# Mutating a minibinder against PmgR

The target is PmgR from Enterobacteriaceae.

Target sequence: MWPFRRKYHYWLITFVTPTGGIRHVITRYRNKRLTLARILQAAIGEGLDTNCVVLPPSYLGKMTEAQANTEL

Starting binder sequence: MSRREREALEEARVEELATLLDEMEMARLKDVPRIYRKFKRALARFRALPEASPAALREVARASRKMDQLGPYLASGISSLQVLQ

Predicted starting complex, target first:
């Protein structure tokens, strides 16, 4: 099974920086769990300070990468 | 080894790495060093393949980056993220 036909769980994570900036990050995982480690990695991967405030995440659904590229 | 067998082995090696990343993302602090070492060994097994598809290389690079980014923070136990509920 090719990785690009696999379905992933997509999340919208919103970070508020200490200076009041807002960053929206869409990330995906092989299971639906959104752990603190996954949120932390999303912040680091975006080059954000790890002392951000994280707004309640939004679950976007389970989809292939192709579907996500079209719909998100 | 046939093309289908090579592809299956490649997929299995990528799956090992992805599963270890999932484990790291859910690990207790005490388990972090062990999971990281298992990831490094699985990465060596992937790199020992005679060839790898561009898709597999991309996925493995992504997983490796995430592991390297997470390791120091989980091992130290330091995070100041505040998640609003």
């Amino acid at each position: 099974m090719w990785p690009f036909r696999r379905k992933y769980h997509y999340w919208l994570i919103t970070f508020v920086t200490p200076t009041g900036g807002i960053r929206h990050v869409i990330t995906r995982y092989r299971n639906k769990r959104l752990t603190l480690a996954r949120i932390l990695q999303a912040a680091i991967g975006e080059g954000l300070d790890t002392n951000c405030v994280v707004l309640p995440p939004s679950y976007l659904g389970k989809m292939t990468e192709a579907q996500a590229n079209t719909e998100l | 080894m046939s093309r289908r067998e090579r592809e299956a082995l490649e997929e299995a090696r990528v799956e090992e790495l992805a599963t270890l990343l999932d484990e790291m993302e859910m690990a207790r602090l005490k388990d972090v060093p062990r999971i990281y070492r298992k990831f490094k060994r699985a990465l060596a097994r992937f790199r020992a393949l005679p060839e790898a598809s561009p898709a597999a290389l991309r996925e493995v690079a992504r997983a490796s980056r995430k592991m390297d980014q997470l390791g120091p923070y989980l091992a130290s136990g330091i995070s100041s993220l505040q998640v609003l509920q």

All structures and binding effects here are computed predictions, not measurements.

## S79F

Problem: True or false: S79F strengthens predicted binding to PmgR.

Solution: True, predicted binding improves. The binder's loop residue S79 only grazes target L40, whereas phenylalanine rests against both L36 and L40. The ring probably covers a hydrophobic patch that small, polar serine leaves exposed. This mutant becomes the baseline.

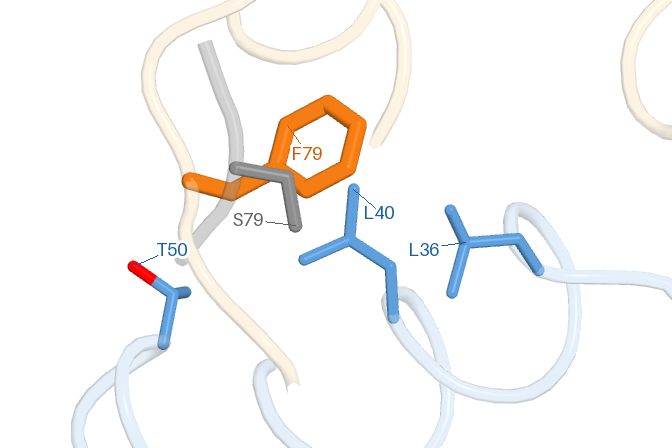
S79F beside target L36, L40 and T50, with the old side chain gray, the new one orange and target residues blue. These views use one predicted model apiece and draw its polar contacts as dashes; a bond that most other predictions lack is treated as absent in the text.

## M26F and K66Q

Problem: Any binding penalty from M26F with K66Q?

Solution: Yes, a large predicted penalty. In the baseline, M26 in binder helix 1 meets target R33, and K66 in helix 3 meets target Q41. The mutant cannot be placed reliably on PmgR, and this pair alone does not show which mutation is responsible.

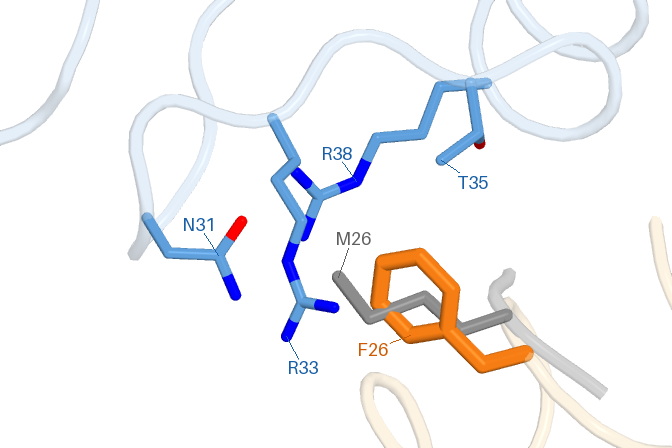
M26F with target N31, R33, T35 and R38.

## D22W and F79Q

Problem: Explain how D22W with F79Q changes binding.

Solution: The pair severely erodes predicted binding. D22 in binder helix 1 forms salt bridges with target R30 and R38, while binder F79 covers target L36 and L40. No dependable complex emerges, but removing the acid and making the loop residue polar could both contribute.

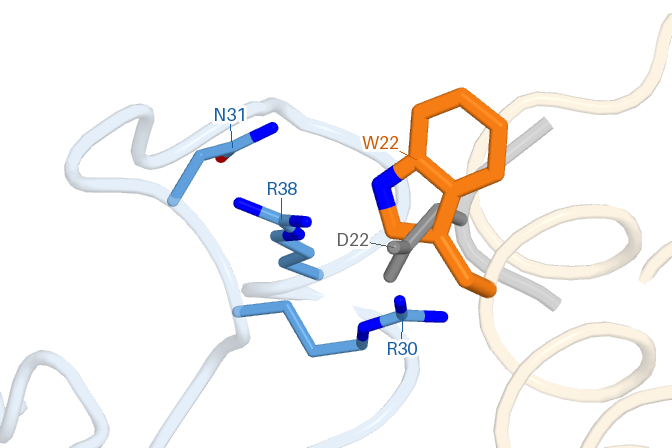
D22W with target R30, N31 and R38.

## L70N, S80T and V83L

Problem: Tag the L70N, S80T, V83L mutant: better, worse or tie.

Solution: Far worse, by prediction. Baseline L70, in helix 3, contacts target A37, L40 and Q41. On the binder's strand, S80 pairs backbones with target T50, and V83 touches target V54. The mutant's placement is uncertain. Polar asparagine may suit the largely hydrophobic site poorly, but its effect is not isolated.

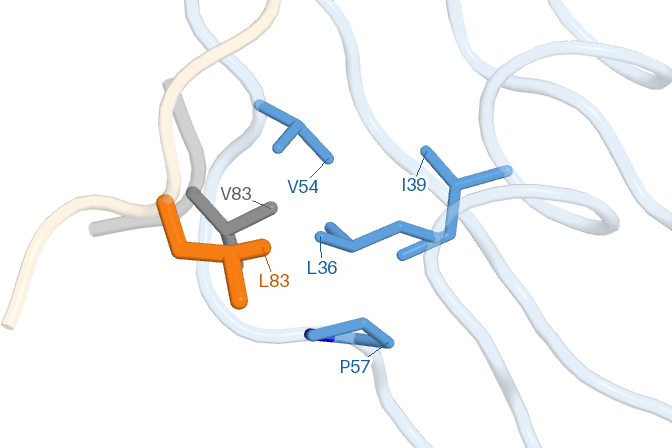
V83L with target L36, I39, V54 and P57.

## M26Q and Q69I

Problem: True or false: M26Q with Q69I strengthens predicted binding.

Solution: False; modelled binding gets much weaker. Binder Q26 keeps methionine's contact with target R33 and adds a hydrogen bond. In helix 3, I69 still touches target I44 but trades glutamine's hydrogen bond to target Q41 for packing. Leaving that amide without its partner may be costly, though either mutation could be responsible.

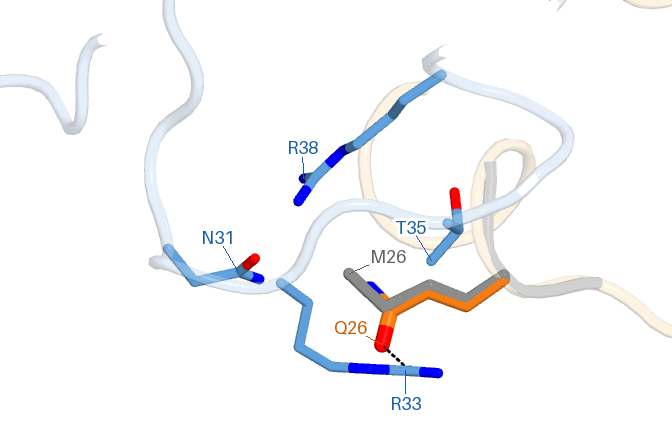
M26Q with target N31, R33, T35 and R38.

## E25L and R62Y

Problem: Any binding penalty from E25L with R62Y?

Solution: Yes, a heavy one is predicted. E25 in binder helix 1 forms a salt bridge with target R38 and a backbone hydrogen bond with T35. Binder R62, in helix 3, sits near target R28. The mutant has no trustworthy placement; losing the salt bridge may outweigh any relief of repulsion between the arginines.

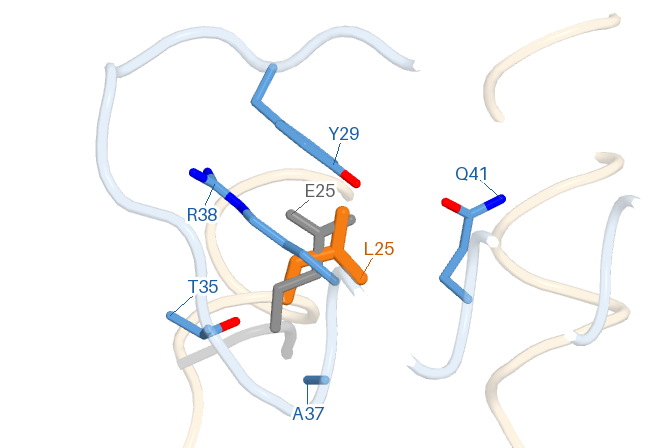
E25L with target Y29, T35, A37, R38 and Q41.

## E10F and E25W

Problem: Explain briefly how E10F with E25W changes binding.

Solution: Together they sharply erode predicted binding. In binder helix 1, E10 only brushes target W2, while E25 pairs with target R38. The model cannot settle on a bound arrangement. Tryptophan is bulky and uncharged, so the missing salt bridge is again a plausible cause.

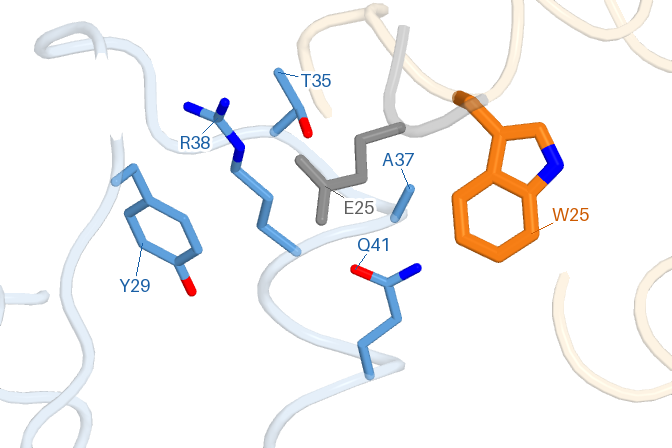
E25W with target Y29, T35, A37, R38 and Q41.

## T19Y, F79S and V83M

Problem: Tag the T19Y, F79S, V83M mutant: better, worse or tie.

Solution: Worse, by a wide predicted margin. Binder position 19, in helix 1, skims target R30 either way. On the strand, M83 keeps target V54 and also reaches I39, but S79 gives up the loop's hold on target L36 and L40. Since F79 helps on its own, its removal probably explains part of the drop.

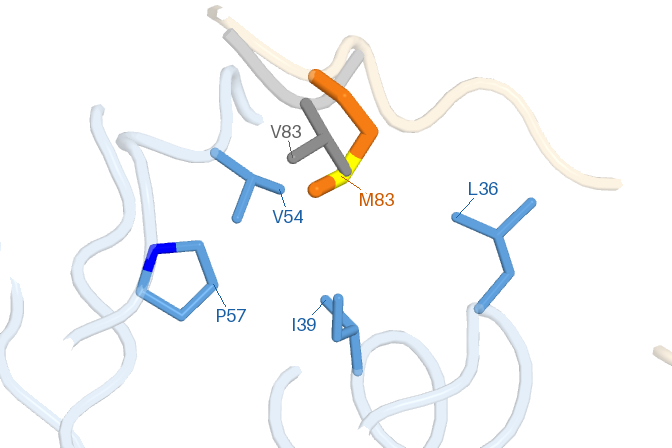
V83M with target L36, I39, V54 and P57.

## A18E, K66Q and L84A

Problem: True or false: combining A18E, K66Q and L84A strengthens predicted binding.

Solution: False; computed binding is far weaker. Baseline A18, in helix 1, lies against target R30 and makes a backbone hydrogen bond with it. Binder K66 touches target Q41, and binder L84, just past the strand, covers target V53 and pairs backbones with V54. Crowding at 18 or lost packing at 66 or 84 could matter, but no reliable structure distinguishes them.

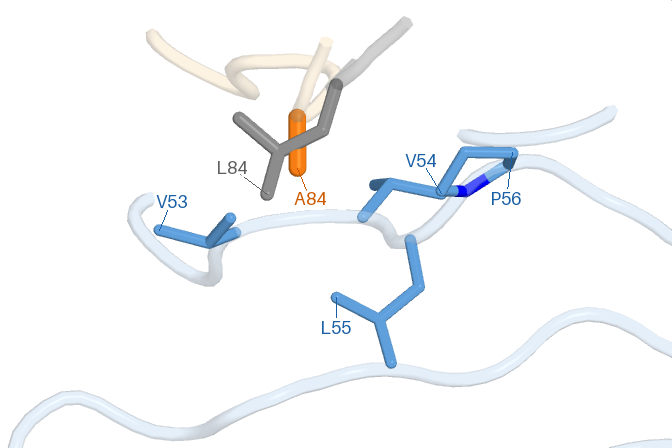
L84A with target V53, V54, L55 and P56.

## K66Q

Problem: Any binding penalty from K66Q alone?

Solution: Yes, a large predicted penalty. Glutamine touches target Q41 as lysine does, but binder A56 loses target W2 and binder L70 loses target L40. Removing the charge may shift helix 3, although these modest changes do not explain so large a drop.

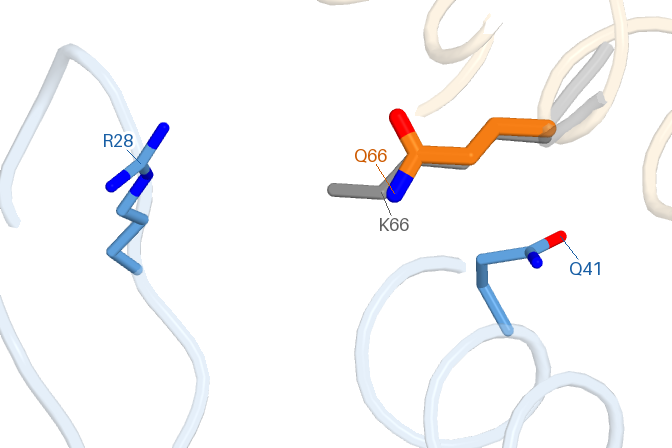
K66Q with target R28 and Q41.

## M26F

Problem: Explain how M26F alone changes binding.

Solution: It erodes predicted binding. Phenylalanine keeps methionine's contact with target R33 and adds T35 and R38. A rigid ring may suit this charged, polar surface less well than a flexible chain, despite touching more of it.

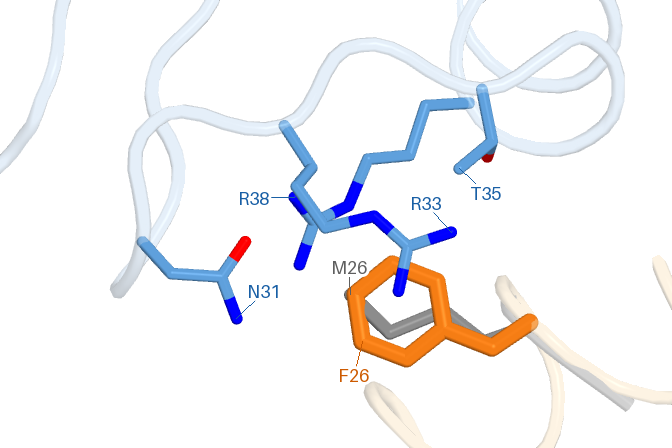
M26F with target N31, R33, T35 and R38.

## K66Q and G71F

Problem: Tag the K66Q, G71F mutant: better, worse or tie.

Solution: Better, by prediction. Binder Q66 still meets target Q41, and position 71 has no lasting target contact as either residue. Because K66Q alone hurts this same baseline, G71F appears to supply the rescue. The contacts do not explain it; replacing flexible glycine may stabilize helix 3 or the binder's core. Both mutations join the baseline.

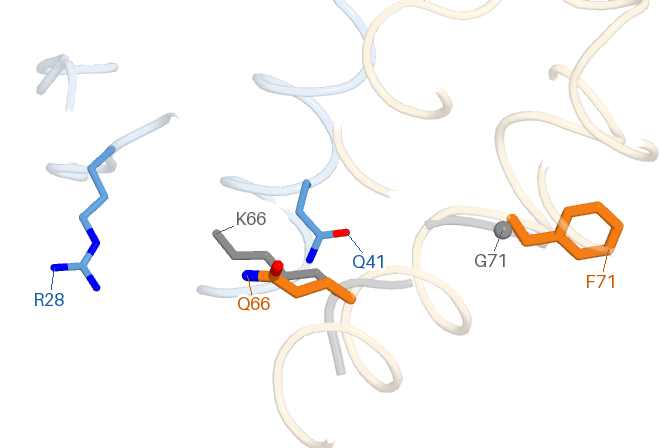
K66Q and G71F with target R28 and Q41.

## A52P, I78D and L81V

Problem: True or false: combining A52P, I78D and L81V strengthens predicted binding.

Solution: True, modelled binding improves. On the binder's strand, V81 keeps leucine's contacts with target L36, I39 and C52 but drops L40 and V54. In the binder's loops, P52 stays off the interface and D78 now grazes target T50. Binder F79 exchanges target L36 for T50, and binder S80 gains a hydrogen bond to target N51. Valine's preference for strands may help, but the credit cannot be divided. All three mutations carry forward.

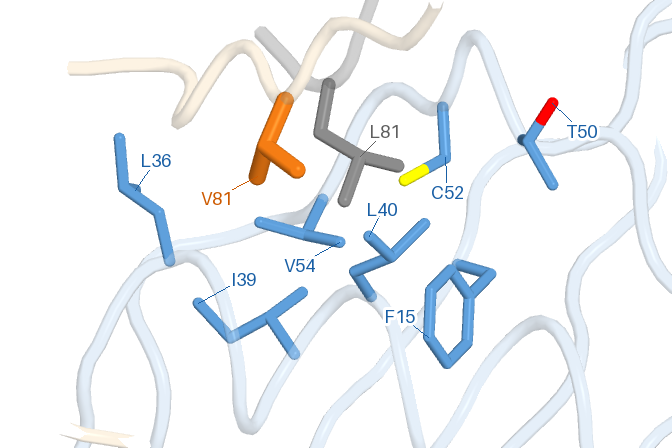
L81V with target L36, I39, L40, C52 and V54.

## V81A

Problem: Any binding penalty from V81A?

Solution: Yes, a steep predicted penalty. Alanine loses valine's contacts with target L36, I39 and C52, and binder S80 loses its backbone pairing with target T50. A methyl group seems too small to anchor the strand in this hydrophobic site.

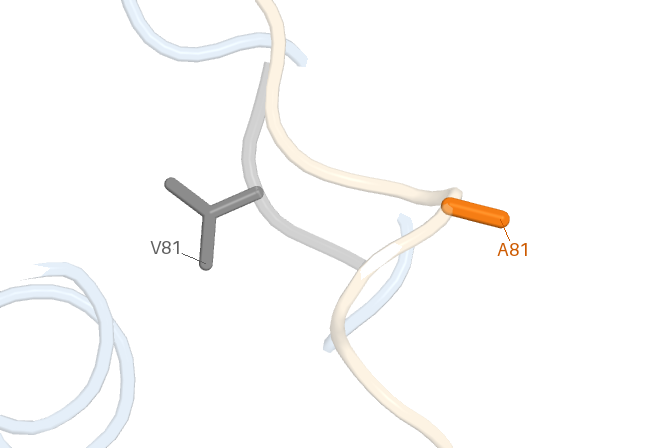
V81A, with the old binder laid onto the new pose and no target residue near enough to draw.

## Q66R and F79S

Problem: Explain briefly how Q66R with F79S changes binding.

Solution: The pair erodes predicted binding. Binder R66 retains target Q41 and adds a hydrogen bond to T27, while binder E59 gains a salt bridge with target R28. However, S79 abandons phenylalanine's contacts with target L40 and T50. The polar gains apparently fail to make up for the ring, though neither mutation is isolated here.

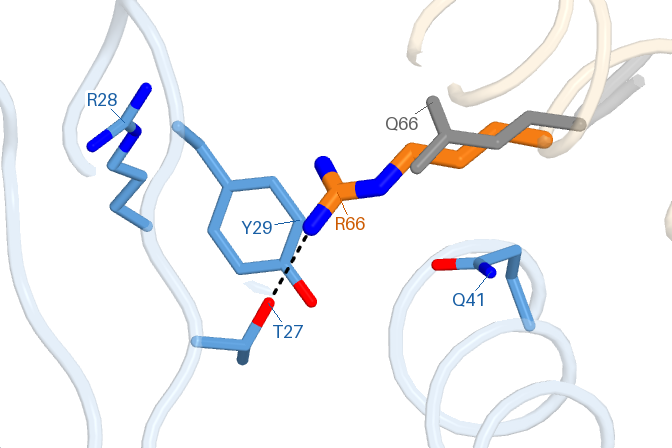
Q66R with target T27, R28, Y29 and Q41.

## Q82F

Problem: Tag the Q82F mutant: better, worse or tie.

Solution: Much worse in the model. On the binder's strand, Q82 pairs its backbone with target C52 and V54. F82 loses those hydrogen bonds and lies against target L40, A43 and T50 instead. The ring may pull the strand out of alignment as it buries itself, so even a residue that pairs through its backbone can be sensitive to mutation.

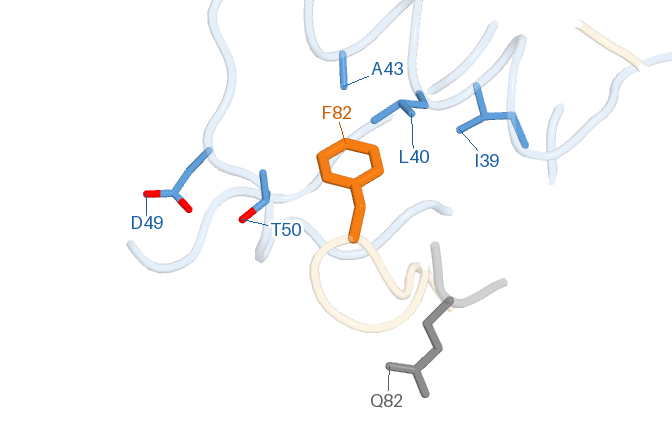
Q82F, with the old binder laid onto the new pose, beside target I39, L40, A43, D49 and T50.

## E25R

Problem: True or false: E25R strengthens predicted binding.

Solution: False; binding is expected to be far weaker. Binder E25 forms a salt bridge with target R38, and reversing its charge leaves no credible bound arrangement. Repulsion is likely, and loss of the acid also fits the earlier mutants carrying leucine or tryptophan here.

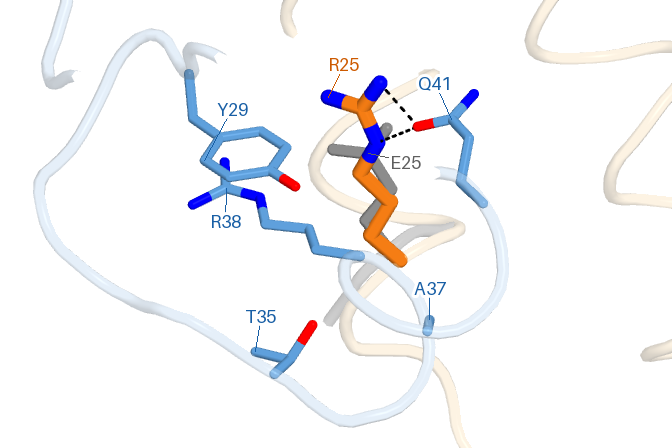
E25R with target Y29, T35, A37, R38 and Q41.

## L9E, L57R and V83I

Problem: Any binding penalty from L9E, L57R and V83I together?

Solution: Essentially none is predicted, and no bonus either. Binder positions 9 and 57, in helices 1 and 3, make no persistent target contact before or after. I83 touches target V54 as valine does, consistent with their similar branched, hydrophobic side chains. The baseline stays unchanged.

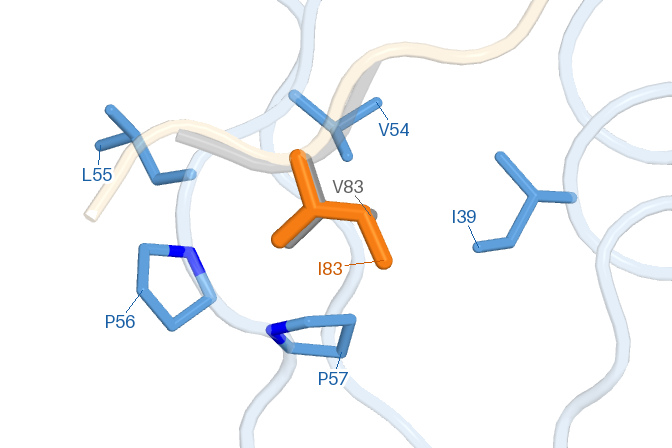
V83I with target I39, V54, L55, P56 and P57.

## A52P, K66Q, G71F, I78D, S79F and L81V together

The best design carries these six mutations and is predicted to bind far better than the starting binder.

Final sequence: MSRREREALEEARVEELATLLDEMEMARLKDVPRIYRKFKRALARFRALPEPSPAALREVARASRQMDQLFPYLASGDFSVQVLQ

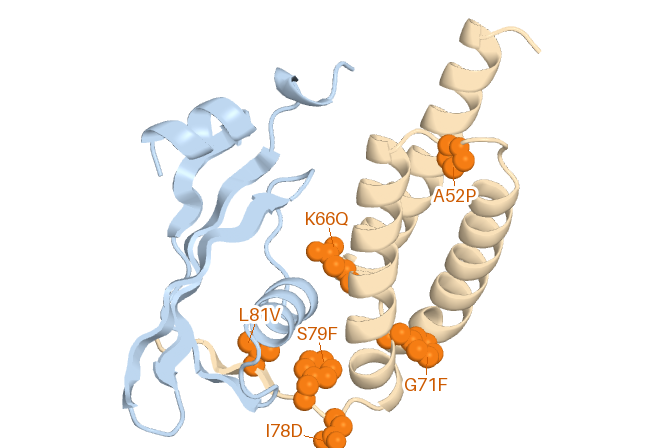
The final complex, with the target pale blue, the binder pale orange and side chains that differ from the start as orange spheres.

The predictions favor a binder whose residues 80 to 84 pair backbones with target T50, C52 and V54, supported by hydrophobic side chains. Binder F79 covers target L40 and T50, binder V81 fits against target L36, I39 and C52, and valine or isoleucine at 83 meets target V54. From helix 3, L70, Y73 and L74 extend this cover across target A37, L40 and I44, although their individual contributions are untested. Glutamine at binder position 66 is favored only in the company of F71.

Along helix 1, the predictions favor acids facing the target's arginines: binder E15 and D22 at target R30, and binder D22 and E25 at target R38. The evidence is clearest for E25.

In the binder, they argue against replacing that acid, putting a polar residue at 79, shrinking 81 to alanine, or placing phenylalanine at 26 or 82.